Designing a nanobody against a Streptomyces RNA pyrophosphohydrolase

Our target is an RNA pyrophosphohydrolase from Streptomyces, or possibly one domain of it. The site we are looking at spans strands, loops and parts of helices, and mixes hydrophobic residues with charged ones.

Here is the target: MTDLLPTAEWLASLPQVVAVGAMLVTDEDGLMLLVKANYGSATWQFPGGMLDLGEYPTVCAERELAEETGLTCQAAGLLAVMWHIPKESTGGRAVVQFLFDGGRVPASTSVRLQTSELSEARWVRMAEAMTLLDAKRGAWLEAALAAQRGESVRLVAR

And here is the starting nanobody: QVQLVESGGGLVQAGGSLRLSCAASESLSSFYAMGWFRQAPGPEREFVATINTKYGSTYYRNSVKGRFTISRDNAKNTVYLQMNNMKPEDTAVYYCAAIRPKGDYENFEFHYWGQGTQVTVSS

This is the structural model for those sequences.
Amino acid sequence: MTDLLPTAEWLASLPQVVAVGAMLVTDEDGLMLLVKANYGSATWQFPGGMLDLGEYPTVCAERELAEETGLTCQAAGLLAVMWHIPKESTGGRAVVQFLFDGGRVPASTSVRLQTSELSEARWVRMAEAMTLLDAKRGAWLEAALAAQRGESVRLVAR
Amino acid sequence: QVQLVESGGGLVQAGGSLRLSCAASESLSSFYAMGWFRQAPGPEREFVATINTKYGSTYYRNSVKGRFTISRDNAKNTVYLQMNNMKPEDTAVYYCAAIRPKGDYENFEFHYWGQGTQVTVSS
Repeated sequence: MTDLLPTAEWLASLPQVVAVGAMLVTDEDGLMLLVKANYGSATWQFPGGMLDLGEYPTVCAERELAEETGLTCQAAGLLAVMWHIPKESTGGRAVVQFLFDGGRVPASTSVRLQTSELSEARWVRMAEAMTLLDAKRGAWLEAALAAQRGESVRLVAR
Repeated sequence: QVQLVESGGGLVQAGGSLRLSCAASESLSSFYAMGWFRQAPGPEREFVATINTKYGSTYYRNSVKGRFTISRDNAKNTVYLQMNNMKPEDTAVYYCAAIRPKGDYENFEFHYWGQGTQVTVSS
């Protein structure tokens, strides 16, 4: 008999990564959509959430956007990736976040907020976004906008 | 408001076993994951074990792997930590914690915490 672990035991021994799909949605006036959590530190962030089992990251981003805001936008392309190294607060898991281009919606598009998890949604210009987002997410947004202009997709590390 | 209540802490001899319980004030299905964390004097609070409440997959700190088992009972809205072959270094206040499936910038940061239950392992 080999000294290999059984398949289930071997899989459990591997480092785990939590994956997140998120969406950058802009309107025709150039405003972008942020949402505010109603739990924890009540942080501002892009609409998004954790992947379900078997879910592709683009599908996750589309699903979470619809659940959180009522908007149905197709993920057009990857704009930026953010990596968080494992921490005690993440239960010892690294986290990878994909930010996809959700395209543009009409100005003044209404949002149907998922109030069980969010306290606010807001259409903001870049200057306001940089005041609402922490430095790491601000850098993530800058990388995403650069990718929209045709620059390379960047990995923003923690 | 979410409440998590730990029970089952106490004194145990090295090599012994103890089972912790965490009763949640709402359905476990409203969370992405629950878990156990611990804090000894001086060191930072460290994760011990987590369980995905939808799929049941688990993750353990290496130092407890094979000795501790996290499990759940969805009907009772309760998560358990079975701790076997306990060692003096397992002595800590144990906290139950939970996280919702959100797109927070830390996305996997546990936000709801219990009050803690003391576990002491005598040599």

Numbering runs sequentially along each chain, without an antibody scheme. All the structures and effects we discuss come from computation, and none from experiment.

At the start, the binder's framework meets the target loop around E88, CDR2 touches D52, L53 and R93, and CDR3 reaches V18, Y39 and M50. Each variant is made from the best design so far, which we call the parent sequence, and is compared with it.

1. If Y to W at position 105 and H to G at position 111 are introduced into the binder, binding is predicted to weaken. In the parent's CDR3, Y105 only grazes the target, while H111 rests on target Y39 and G40. The variant cannot be placed reliably, so we have no new contacts to examine and cannot divide the blame between the mutations.

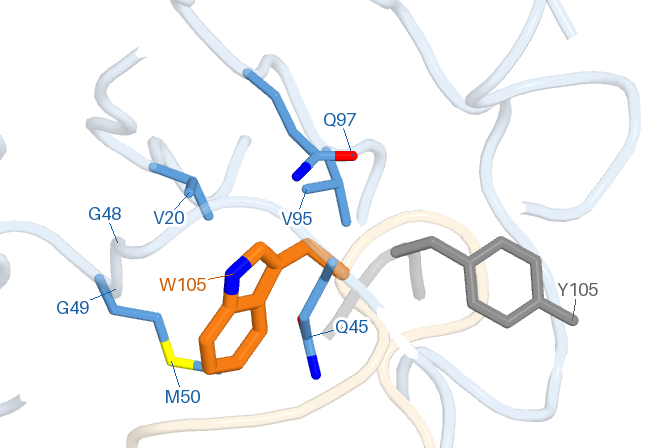
Y to W at position 105 on the parent's pose, with the old side chain gray, the new one orange, and target residues including V20, Q45 and M50 blue. Each close-up shows one of several predicted models, with close polar atoms joined by dashes; some don't hold up in repeat predictions, and the text doesn't count them.

2. Predicted affinity for the variant with Y to L at position 105 and N to H at position 107 goes down. Both original CDR3 residues make only slight contact, each brushing target R137. Again the model settles on no trustworthy arrangement, so the contacts leave this loss unexplained.

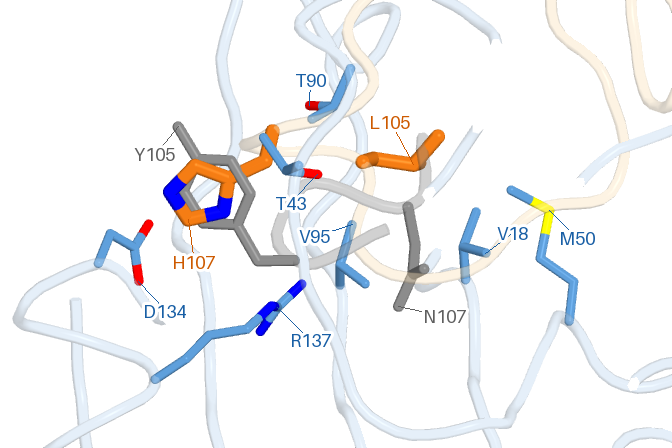
Y to L at position 105 and N to H at position 107, overlaid on the parent's pose near target M50, T90 and R137.

3. After Y to V at position 55, the binder is expected to lose affinity relative to the parent sequence. This CDR2 tyrosine lies against target L53 and hydrogen bonds to its backbone. Valine may be too short to keep the packing, though without a dependable pose that remains a guess.

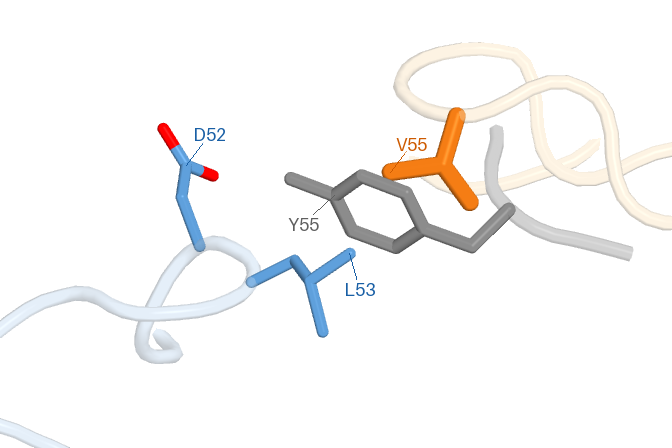
Y to V at position 55, beside target D52 and L53.

4. We set the variant with P to D at position 101 against the parent sequence, and its computed binding is about the same. The CDR3 proline skims target M50 and E117. Aspartate sits near the like charges of target D52 and E64, and binder D104 loses its hydrogen bond to target T43. The contacts do not tell us why this is tolerated. We keep the starting sequence.

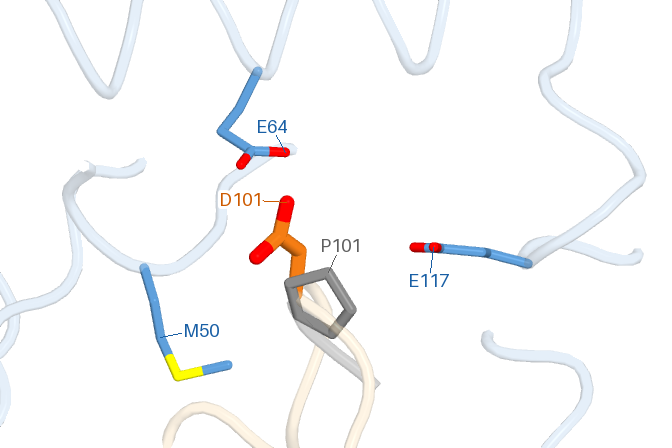
P to D at position 101, with target M50, E64 and E117.

5. Binding after Y to W at position 105 and E to F at position 106: improved, by prediction. Both old residues hardly engage the target. Now W105 nestles among target V20, A22, F46, G49, M50, Q97 and W140, and hydrogen bonds to Q45 and the G48 backbone. F106 lies against target Q97, R137 and W140, with its backbone bonding to H84 and Q97. Binder N107 also gains a hydrogen bond to target K136, while D104 loses its bond to target T43. The rings seem to fill a largely hydrophobic pocket, but the credit belongs to the pair, since W105 fares worse in its earlier pairing. We carry both forward.

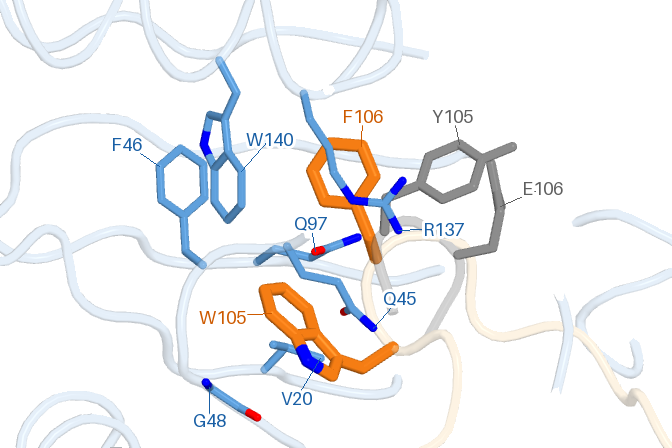
Y to W at position 105 and E to F at position 106, with the old binder overlaid on the new pose near target V20, Q45, Q97 and W140.

6. If we introduce R to Y at position 100, modelled binding stays about the same. Either side chain at this CDR3 position leans on target Y39, although binder H111 loses its own contact with that residue in the variant. The ring apparently offers no net advantage, and R100 stays.

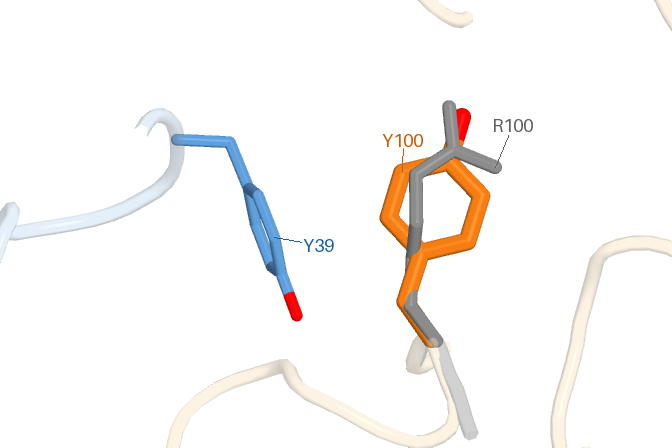
R to Y at position 100, next to target Y39.

7. With A to E at position 33, predicted affinity goes up. The CDR1 alanine has no lasting contact, whereas glutamate forms a salt bridge with target R93. Binder T50 gives up its hydrogen bond to that arginine and G103 its backbone bond to target Y39, while Y55 and F106 gain packing on target D52 and H84, respectively. Pairing opposite charges probably drives the gain, and E33 joins the parent sequence.

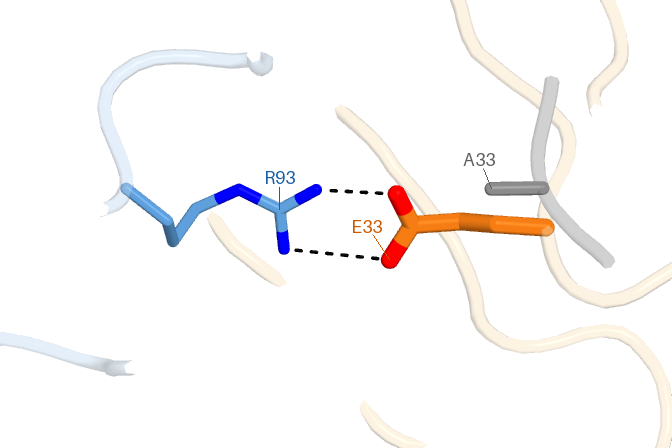
A to E at position 33, with target R93.

8. After Y to F at position 55 and F to Y at position 110, the binder shows predicted parity with the parent sequence. F55 still covers target D52 and L53 but has no hydroxyl to bond with the L53 backbone. Position 110 in CDR3 stays on the fringe near target S89, and binder K102 loses its packing on target E68. The hydroxyl at 55 looks dispensable, though the mutations could offset each other. Neither is kept.

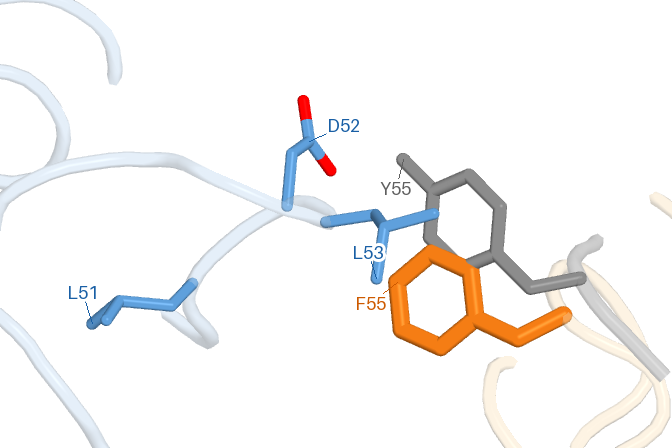
Y to F at position 55, alongside target L51, D52 and L53.

9. Set against the parent sequence, the variant with T to Y at position 50 and D to H at position 104 is computed to bind far worse. In CDR2, Y50 turns a glancing contact with target R93 into hydrogen bonds to Q16 and R93. In CDR3, D104 had touched target A37 and hydrogen bonded to S41 and T43, whereas histidine lies against Q45, P47 and L118. Binder E46, Y55 and T58 lose contacts too. The cost may come from losing the aspartate's bonds or from added bulk at either position.

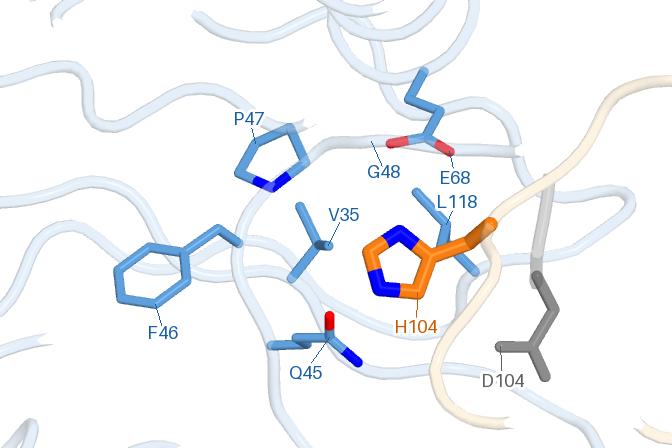
D to H at position 104, with the old binder overlaid on the new pose near target Q45, P47 and L118.

10. Modelled binding after G to A at position 103: essentially unchanged. This CDR3 residue keeps its backbone hydrogen bond to target Q45, and the added methyl group touches Y39. There seems to be room for it but little reward, so glycine stays.

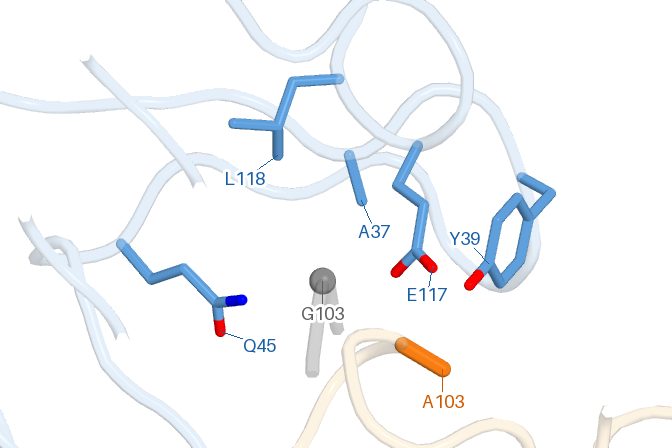
G to A at position 103, among target A37, Y39 and Q45.

11. If F to L at position 106 is introduced, binding is expected to weaken. Leucine still reaches target M82, Q97, R137 and W140, but loses the packing on H84 and K136 and a backbone hydrogen bond to Q45. Binder F108 picks up a contact with target R93. The broad aromatic ring probably fills this space better than a smaller aliphatic group.

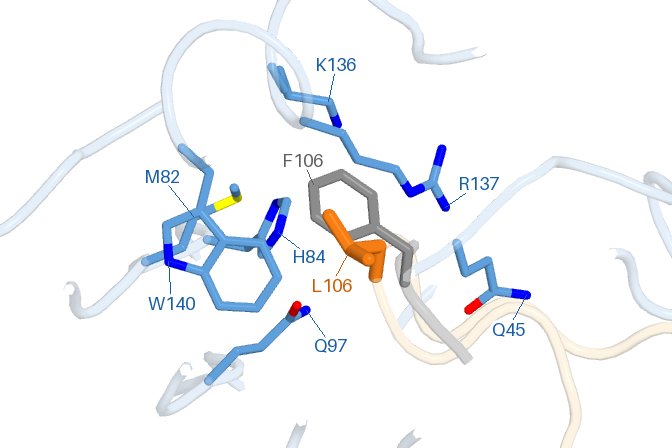
F to L at position 106, surrounded by target M82, H84, K136, R137 and W140.

12. Predicted affinity for the variant with K to G at position 102 rises. In the parent, this CDR3 lysine forms salt bridges with target E64 and E67 and touches E68 and E117, but also sits near the positive R63. Glycine keeps only the backbone hydrogen bond to target Y39. Elsewhere, binder F47 gains packing on target E88, I99 on target M50, and D104 adds a backbone bond to target Y39. Removing the long charged chain may relieve repulsion or let the loop settle, outweighing the salt bridges. G102 is carried forward.

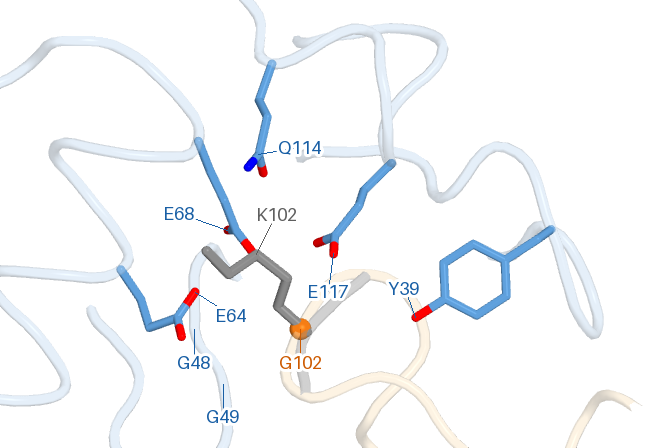
K to G at position 102, with target Y39, E64, E68 and E117.

13. After E to A at position 33, the binder shows a computed loss of affinity. This reversal removes the salt bridge with target R93, and binder Y55 slips off target D52. Binder T50 recovers its hydrogen bond to the arginine, but a neutral partner appears to be a poorer substitute. We keep E33.

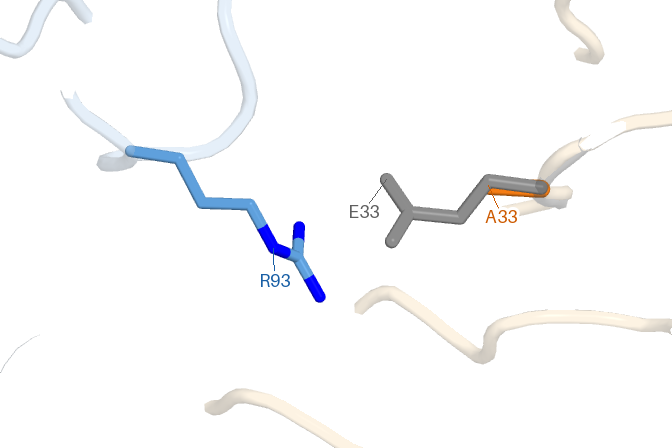
E to A at position 33, beside target R93.

14. We compare the variant with N to D at position 107 and H to N at position 111 with the parent sequence, and its predicted binding is inferior. D107 turns a marginal contact into a salt bridge with target K136. N111 holds target Y39 but loses G40, while binder Y32 and F47 lose their packing on target V18 and E88, respectively. The new charge pair seemingly cannot cover those losses.

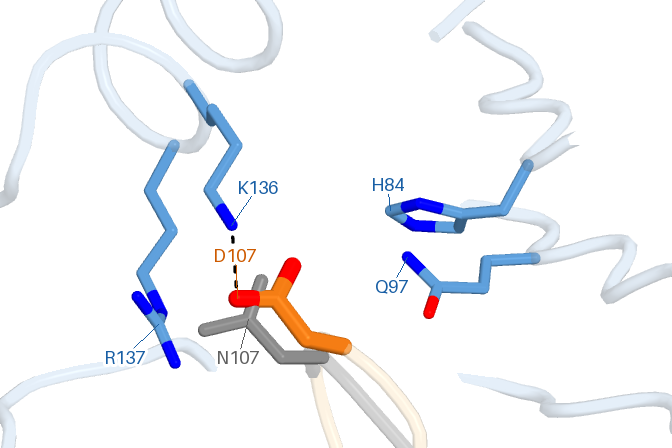
N to D at position 107, near target H84, K136 and R137.

15. Binding after Y to I at position 55: about level, in the model. Isoleucine stays against target L53 but gives up the backbone hydrogen bond and the D52 contact, and binder E44 comes away from target E88. Hydrophobic contact with L53 may be enough here. Valine's poorer result could reflect its smaller size or its different parent. Y55 remains.

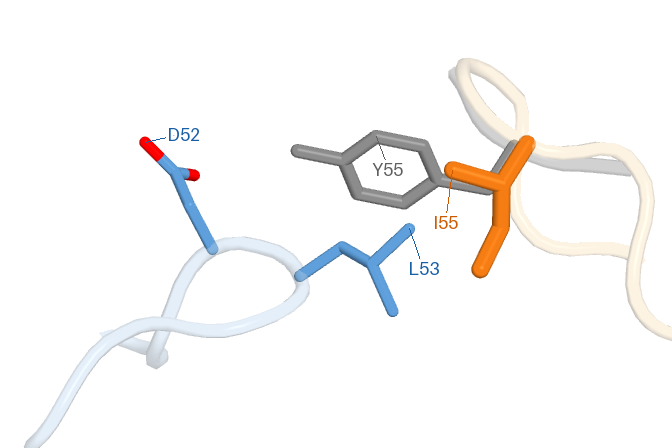
Y to I at position 55, with target D52 and L53.

16. If H to N at position 111 is introduced alone, binding is predicted to fall. Histidine rests on target Y39 and G40, while asparagine scarcely reaches Y39. Binder Y32, F47 and D104 also lose packing, which suggests that the ring helps seat the wider interface. This mutation could therefore account for the loss in variant 14 by itself, and H111 stays.

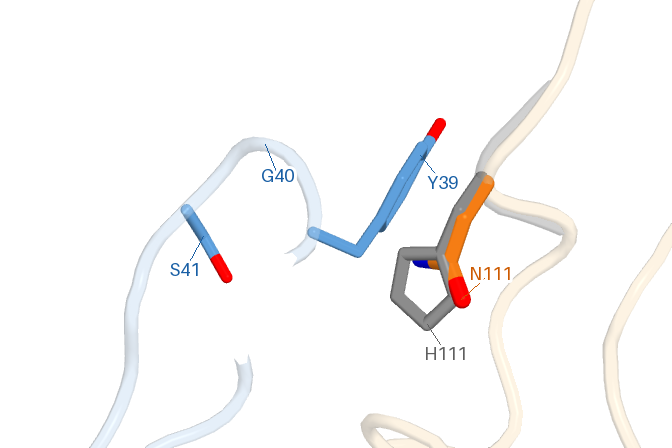
H to N at position 111, near target Y39, G40 and S41.

The best design overall is variant 12. It carries A to E at position 33, K to G at position 102, Y to W at position 105 and E to F at position 106. It is predicted to bind far better than the starting nanobody, and its interface is modelled with confidence.

Here is its sequence: QVQLVESGGGLVQAGGSLRLSCAASESLSSFYEMGWFRQAPGPEREFVATINTKYGSTYYRNSVKGRFTISRDNAKNTVYLQMNNMKPEDTAVYYCAAIRPGGDWFNFEFHYWGQGTQVTVSS

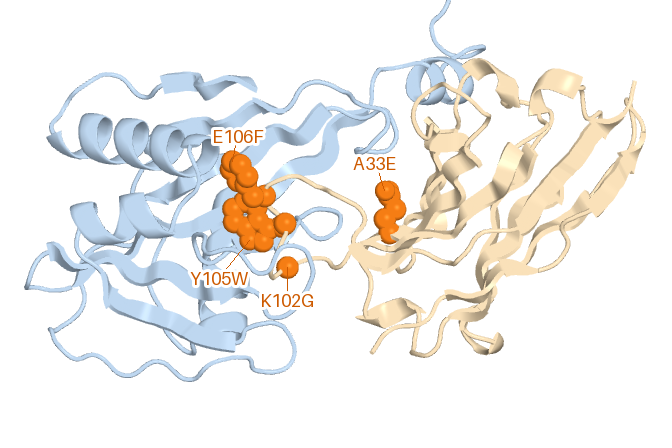
The whole final complex, with the target pale blue, the binder pale orange and the side chains that differ from the start as orange spheres.

So what does this target want from a binder? The predictions favor an aromatic pair in CDR3, with W105 in the pocket around target V20, G48 and M50, and F106 against target H84, R137 and W140. They favor an acidic side chain at 33 facing target R93, glycine over lysine at 102, and histidine at 111 on target Y39 and G40. Position 55 seems to need a sizeable hydrophobic group against target L53 more than a hydrogen bond. Binder F47, Y59, R61 and F108 also contribute contacts, though no alternatives are tested there.

The predictions argue against shrinking the side chains at 106 and 111, removing the charge at 33, or adding bulk at 50 and 104 together. They also suggest judging each salt bridge by its surroundings, since the design improves both on gaining one at 33 and on giving them up at 102.